The starting design is a 94-residue minibinder against a bacterial PAS domain S-box protein, shown here as what may be a single domain.

Target sequence: MAEPALVFAEPSGVVRIWNSGAESLFGHPAAEAIGQTLDLIVPPDYRERHWAGYRAAMAASDGNIDHASFNIPALHRDGTVMRVEVRLLVLHDSRNRVAGAMAVFSADEETAPSLPRL

Starting design: MEVKFGVYAYIKDEDGDYILFIVKIDDGFYLQAVPVDDEEVKKADPEKIKEYVLKEYEENKELFKKLGKKITKEEAKAIAKAFKKLGGDYVDEL

Modelled complex:
Amino acid sequence: MAEPALVFAEPSGVVRIWNSGAESLFGHPAAEAIGQTLDLIVPPDYRERHWAGYRAAMAASDGNIDHASFNIPALHRDGTVMRVEVRLLVLHDSRNRVAGAMAVFSADEETAPSLPRL
Amino acid sequence: MEVKFGVYAYIKDEDGDYILFIVKIDDGFYLQAVPVDDEEVKKADPEKIKEYVLKEYEENKELFKKLGKKITKEEAKAIAKAFKKLGGDYVDEL
Repeated sequence: MAEPALVFAEPSGVVRIWNSGAESLFGHPAAEAIGQTLDLIVPPDYRERHWAGYRAAMAASDGNIDHASFNIPALHRDGTVMRVEVRLLVLHDSRNRVAGAMAVFSADEETAPSLPRL
Repeated sequence: MEVKFGVYAYIKDEDGDYILFIVKIDDGFYLQAVPVDDEEVKKADPEKIKEYVLKEYEENKELFKKLGKKITKEEAKAIAKAFKKLGGDYVDEL
């Protein structure tokens, strides 16, 4: 089984961790992904929804979102849109300040709902 | 209750540095974060960083009960590998 894809982003959405699983899944080498925003992997049609959800998660004081996986559209480096299963772990530090989010991805379409259509 | 500290990642940020780390509590793995407020920690070797993380963990146990993000063993292995590439050291084997 391939290594799970890991992406850690700051509260602003800037990527700080991008592992070899993320390189394989999304096609971007870490050197190109680190320092970019999550727009790198978010299809244009989904960006408004993504950032609204991301900002809400960063502002929330509880961890409701990180107890379930959900299926979302994702953008590969080659321009194709794929479905991924993601578990989002919103982290707060010992001063209860939001530190960012660790996202754990898989591409197992058999467990994922269909991509939404506009 | 058995508490073991694993690898960490040190994150530099203009709004304040912080450390991500994995702790194992009994059979559970947790991903957590602490801020870095001390200039000596910013320059510290891994052993001093472990001491700082342990101190912050002990001083803030009740808050970490709310904030700690439980992860699977497979997630912990992948995250530990990523942290090690960023220069983090193991204290205990995961």

The binder lays its three strands and its second and third helices against the target's sheet and adjoining loops. It covers a nonpolar patch that includes the target's Leu6, Phe8, Ile17, Leu91 and Met102, and reaches a polar loop at Asp93 to Asn96. Every structure and outcome here is a computed prediction; none comes from an experiment. Mutations are always in the binder, and each step is made on, and compared with, the best design so far.

## Step 1: Positions 35 and 81

Mutating proline 35 to tyrosine and lysine 81 to arginine leaves predicted binding essentially unchanged. Arg81 preserves the salt bridge to the target's Glu3, and Tyr35 adds contact with its Arg97. However, the binder's Glu56 and Asn60 let go of the target's Ser94, possibly offsetting that gain. The starting design is retained.

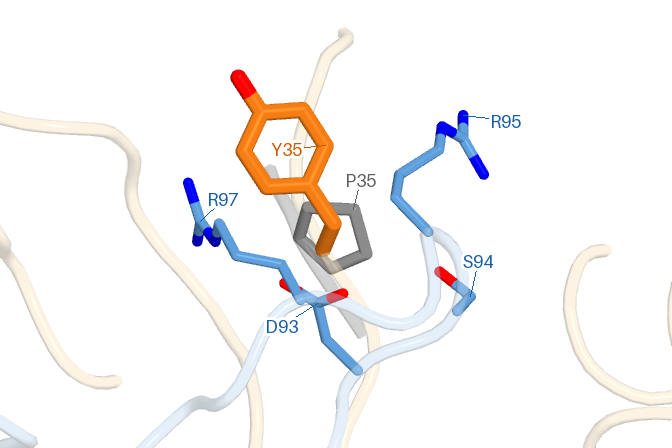
Proline 35 to tyrosine beside Asp93, Ser94, Arg95 and Arg97, with the old side chain gray, the new one orange and target residues blue. Each close-up shows one of several predicted models, with close polar atoms joined by dashes; the text counts only contacts that most of the models share.

## Step 2: The third helix

Glutamate 75 to lysine, lysine 81 to glutamine, phenylalanine 83 to leucine and leucine 86 to isoleucine together reduce predicted binding. Salt bridges to the target's Arg87 and Glu3 disappear, and Leu83 only grazes its Ile17. Lost charge pairing and thinner packing are both plausible causes.

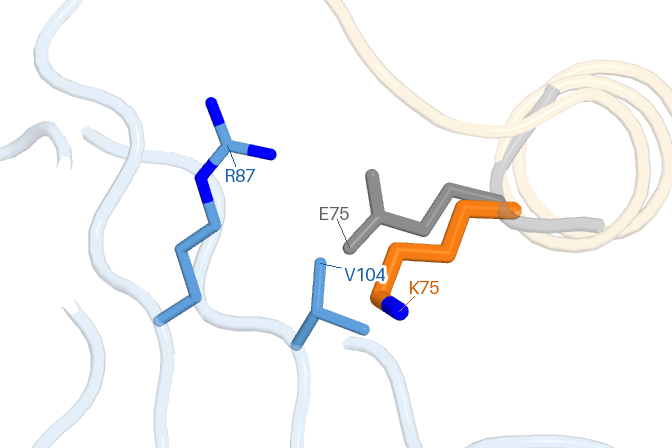
Glutamate 75 to lysine, with the target's Arg87 and Val104.

## Step 3: Positions 31, 56, 60 and 70

With leucine 31 to methionine, glutamate 56 to arginine, asparagine 60 to glycine and lysine 70 to threonine, predicted binding is reduced. Met31 extends its packing to the target's Leu89, but Arg56 replaces a salt bridge to the target's Arg95 with likely repulsion. Gly60, lacking a side chain, scarcely reaches the target's Ser94.

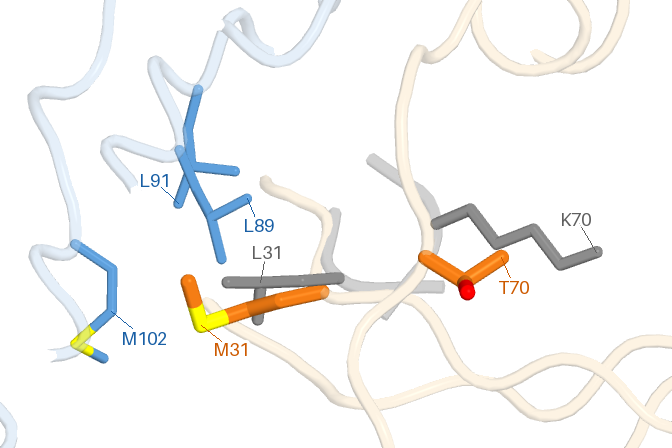
Leucine 31 to methionine and lysine 70 to threonine, with the target's Leu89, Leu91 and Met102.

## Step 4: The first strand and position 67

Tyrosine 10 to valine, isoleucine 11 to leucine, aspartate 13 to leucine and leucine 67 to asparagine improve predicted binding. Asp13 sat near the target's like-charged Glu10, whereas Leu13 packs against its Phe8, Glu10 and Arg16. Leu11 settles on the target's Phe8 and Ile17, Asn67 hydrogen-bonds to the backbone of the target's Asp93, and Val10 makes no lasting contact.

The gain may come from matching nonpolar side chains to the sheet and a polar one to the loop, though no mutation is tested alone. All four are carried forward.

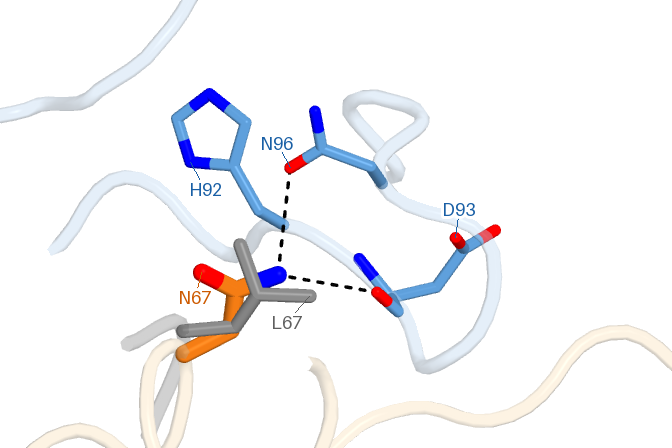
Leucine 67 to asparagine, with the target's His92, Asp93 and Asn96.

## Step 5: Positions 33, 60, 83 and 86

Predicted binding falls with alanine 33 to valine, asparagine 60 to glycine, phenylalanine 83 to tyrosine and leucine 86 to lysine. Val33 loses the backbone hydrogen bond to the target's Ser94, which Gly60 hardly contacts. Tyr83 and Lys86 withdraw from the target's Ile17, suggesting that it prefers nonpolar neighbours.

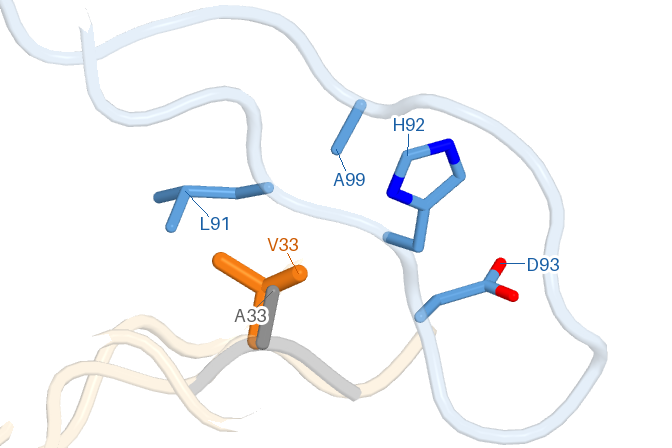
Alanine 33 to valine, with the target's Leu91, His92, Asp93 and Ala99.

## Step 6: Positions 33 and 86

Alanine 33 to arginine and leucine 86 to aspartate sharply reduce predicted binding. Arg33 keeps the bond to the target's Ser94 and reaches its Ala99, but stops packing on its Leu91. Asp86 leaves the target's Ile17. Both mutations put charge beside nonpolar surface, a probable cost.

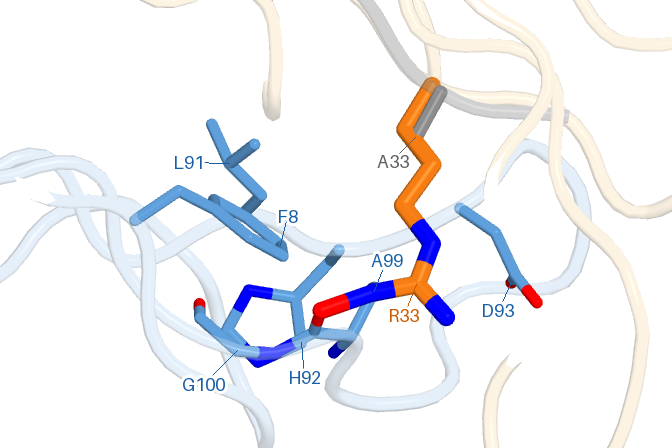
Alanine 33 to arginine, with the target's Phe8, Leu91, Asp93 and Ala99.

## Step 7: Positions 12, 14, 60 and 63

Combining lysine 12 to asparagine, glutamate 14 to isoleucine, asparagine 60 to methionine and leucine 63 to valine lowers predicted binding. Ile14 removes a like charge near the target's Glu10 but gives up a hydrogen bond to its Ser12. Asn12 remains peripheral, while Met60 and Val63 both rest on the target's Ser94. These modest shifts offer no clear explanation.

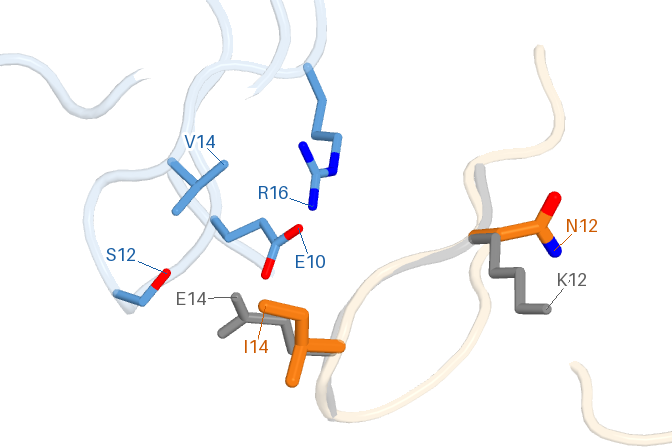
Glutamate 14 to isoleucine and lysine 12 to asparagine, with the target's Glu10, Ser12 and Arg16.

## Step 8: Positions 14 and 63

After glutamate 14 to alanine and leucine 63 to valine, predicted binding is about the same, and neither is kept. Ala14 retains the backbone hydrogen bond to the target's Glu10, and Val63 packs on its Ser94 and Asn96. The bond to the target's Ser12 thus seems dispensable, and Val63 alone is unlikely to explain the previous step.

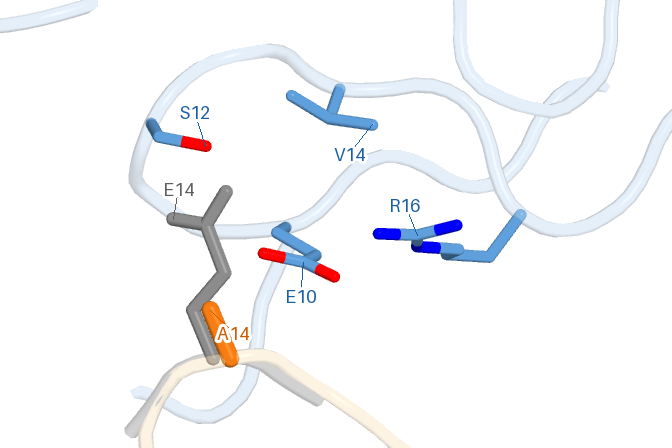
Glutamate 14 to alanine, with the target's Glu10, Ser12, Val14 and Arg16.

## Step 9: Positions 20 and 79

Leucine 20 to glycine with isoleucine 79 to proline weakens predicted binding. Gly20 cannot cover the target's Phe8 and Leu91 as leucine did, and the binder's Leu11 also loses its packing. Pro79 still meets the target's Leu6 and adds its Met102, though proline may strain the helix.

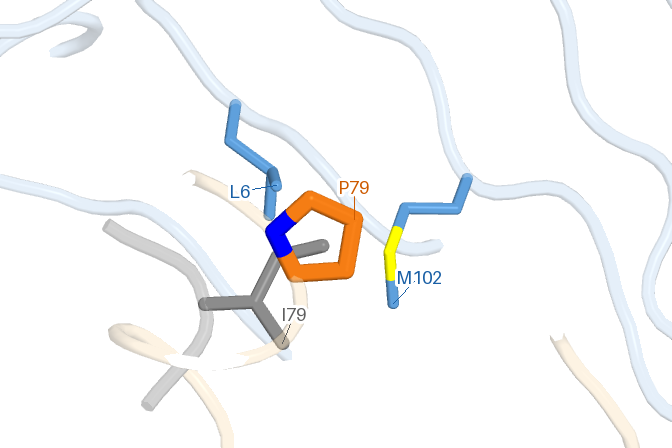
Isoleucine 79 to proline, with the target's Leu6 and Met102.

## Step 10: Positions 31, 56, 66 and 75

Leucine 31 to methionine, glutamate 56 to leucine, lysine 66 to histidine and glutamate 75 to alanine bring a large drop in predicted binding. Met31 again reaches the target's Leu89, and position 66 had little contact to lose. The likelier cause is removal of the glutamates, which paired with the target's Arg95 and Arg87.

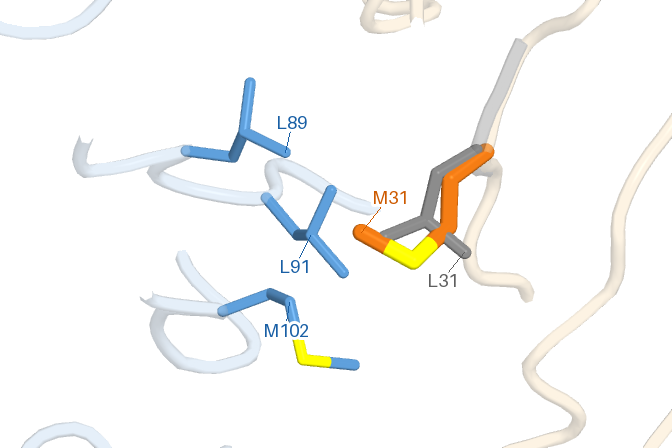
Leucine 31 to methionine, with the target's Leu89, Leu91 and Met102.

## Step 11: Positions 34, 64, 74 and 78

For valine 34 to arginine, phenylalanine 64 to histidine, glutamate 74 to aspartate and alanine 78 to lysine, predicted binding is greatly reduced. Ala78 fitted against the target's Pro4 and Leu6; the longer, charged Lys78 keeps only Pro4. The other positions previously only brushed the target, so contacts explain the size of the loss poorly.

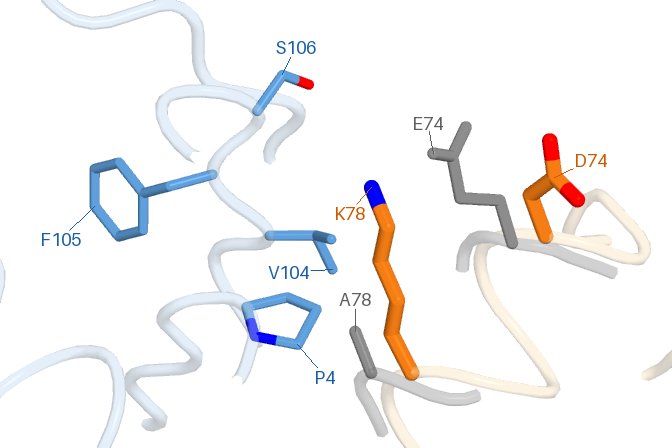
Alanine 78 to lysine and glutamate 74 to aspartate near the target's Pro4 and Val104, with the old binder laid onto the new pose.

## Step 12: Positions 31 and 86

Mutating leucine 31 to arginine and leucine 86 to arginine cuts predicted binding severely. Arg31 gains a salt bridge to the target's Asp66 and a hydrogen bond to its Val90 backbone, but abandons its Met102. Arg86 loses the target's Ile17. The new polar bonds apparently cannot make up for the lost hydrophobic packing.

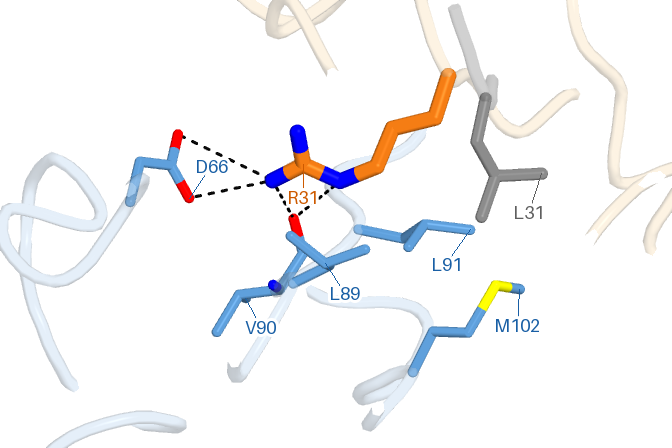
Leucine 31 to arginine, with the target's Asp66, Val90, Leu91 and Met102.

## Step 13: The third strand and position 70

Predicted binding is reduced by leucine 31 to isoleucine, alanine 33 to glycine, valine 34 to leucine and lysine 70 to phenylalanine. Phe70 makes a backbone hydrogen bond to the target's Arg87, and Leu34 stays marginal. Ile31 no longer reaches the target's Met102, while Gly33 loses the bond to its Ser94, so this strand probably sits more loosely.

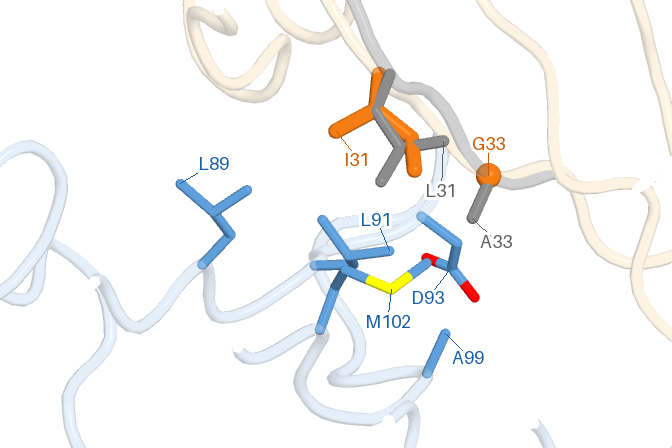
Alanine 33 to glycine and leucine 31 to isoleucine, with the target's Leu91, Asp93 and Met102.

## Step 14: Positions 20, 35, 60 and 81

Leucine 20 to asparagine, proline 35 to valine, asparagine 60 to glutamine and lysine 81 to glutamate lower predicted binding. Polar Asn20 makes only faint contact with the target's Phe8 and Leu91, and Val35 loses its Asp93. Gln60 stays on the target's Ser94, but Glu81 now faces the like charge of its Glu3, a likely further cost.

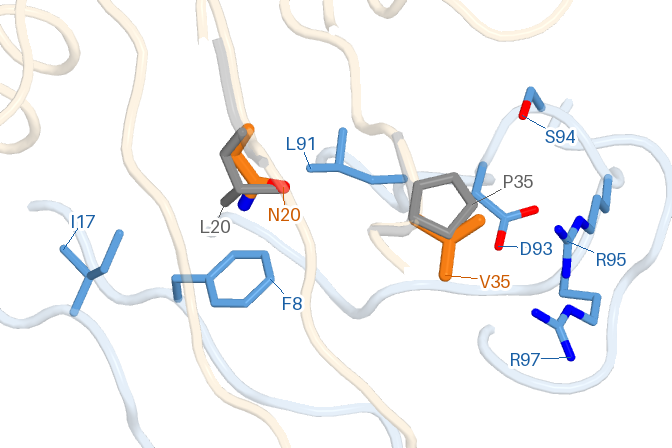
Proline 35 to valine and leucine 20 to asparagine, with the target's Phe8, Leu91, Asp93 and Arg95.

## Step 15: Positions 6 and 47

With glycine 6 to lysine and glutamate 47 to lysine, predicted binding is improved, and both are carried forward. Neither position contacts the target steadily before or after, and the binder's Lys69 loses its salt bridge to the target's Asp66. Contacts therefore do not explain the gain; a steadier strand or altered overall charge might.

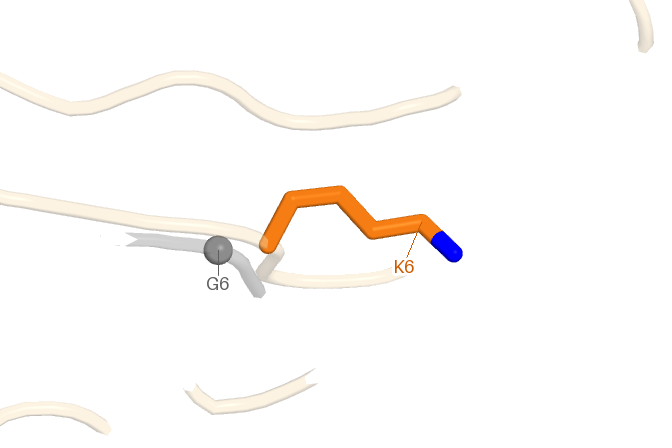
Glycine 6 to lysine, with no target residue close enough to draw.

## Step 16: Positions 13, 33, 67 and 75

Leucine 13 to methionine, alanine 33 to glycine, asparagine 67 to serine and glutamate 75 to phenylalanine reduce predicted binding. Met13 slips off the target's Phe8 and Arg16, and Ser67 loses a hydrogen bond to its Asn96, although Gly33 keeps its backbone bond. Phe75 packs broadly on the target's Leu6, Met102, Val104 and Leu118 but forfeits the salt bridge to its Arg87. The extra packing seems insufficient to cover these losses.

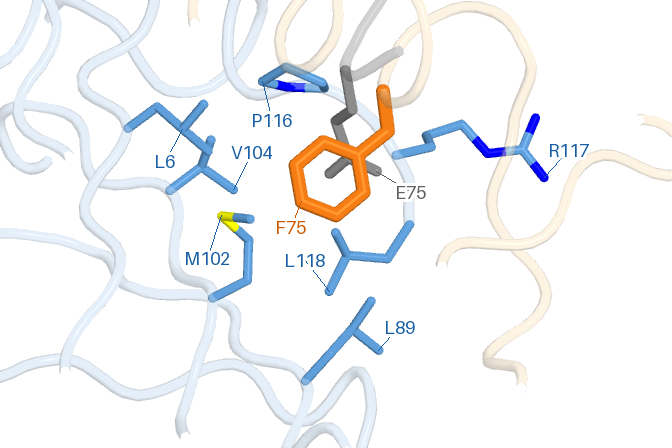
Glutamate 75 to phenylalanine, with the target's Leu6, Met102, Val104 and Leu118.

## The final design and what the target favors

The best design overall combines the mutations of steps 4 and 15. Its predicted binding is improved over the start, and its interface is modelled with confidence.

Final design: MEVKFKVYAVLKLEDGDYILFIVKIDDGFYLQAVPVDDEEVKKADPKKIKEYVLKEYEENKELFKKNGKKITKEEAKAIAKAFKKLGGDYVDEL

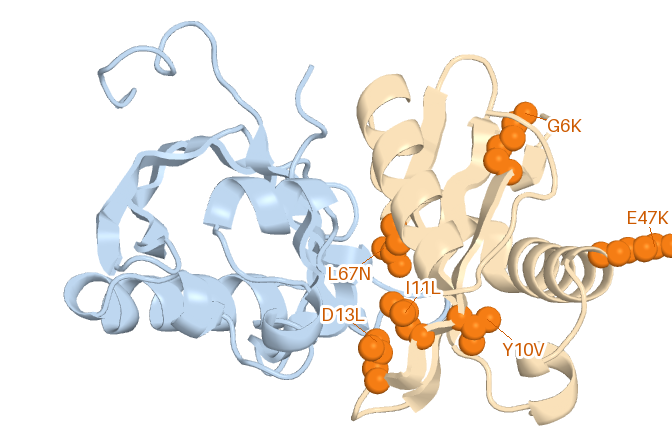
The final complex, with the target pale blue, the binder pale orange and side chains that differ from the start as orange spheres.

Because mutations came in groups, preferences at single positions remain inferences. The predictions favor nonpolar cover for the target's sheet: binder leucines at 11, 13 and 20 around Phe8, Leu31 on Leu91 and Met102, and Phe83 and Leu86 on Ile17. The binder's Ala78 and Ile79 cover the target's Leu6.

At the target's polar loop, they favor a small alanine at binder position 33, backbone-bonded to Ser94, and asparagine at 67, bonded to Asp93 and Asn96. Charges fare best when complementary, with binder Glu75 opposite the target's Arg87 and lysine or arginine at 81 opposite its Glu3. Binder Glu56 also seems worth keeping, although its salt bridge to the target's Arg95 is not steady in the final model.

The predictions disfavor charged residues at binder positions 31, 33, 78 and 86, glycine or asparagine at 20, and reversing the charges that face the target's Glu3, Arg87 and Arg95.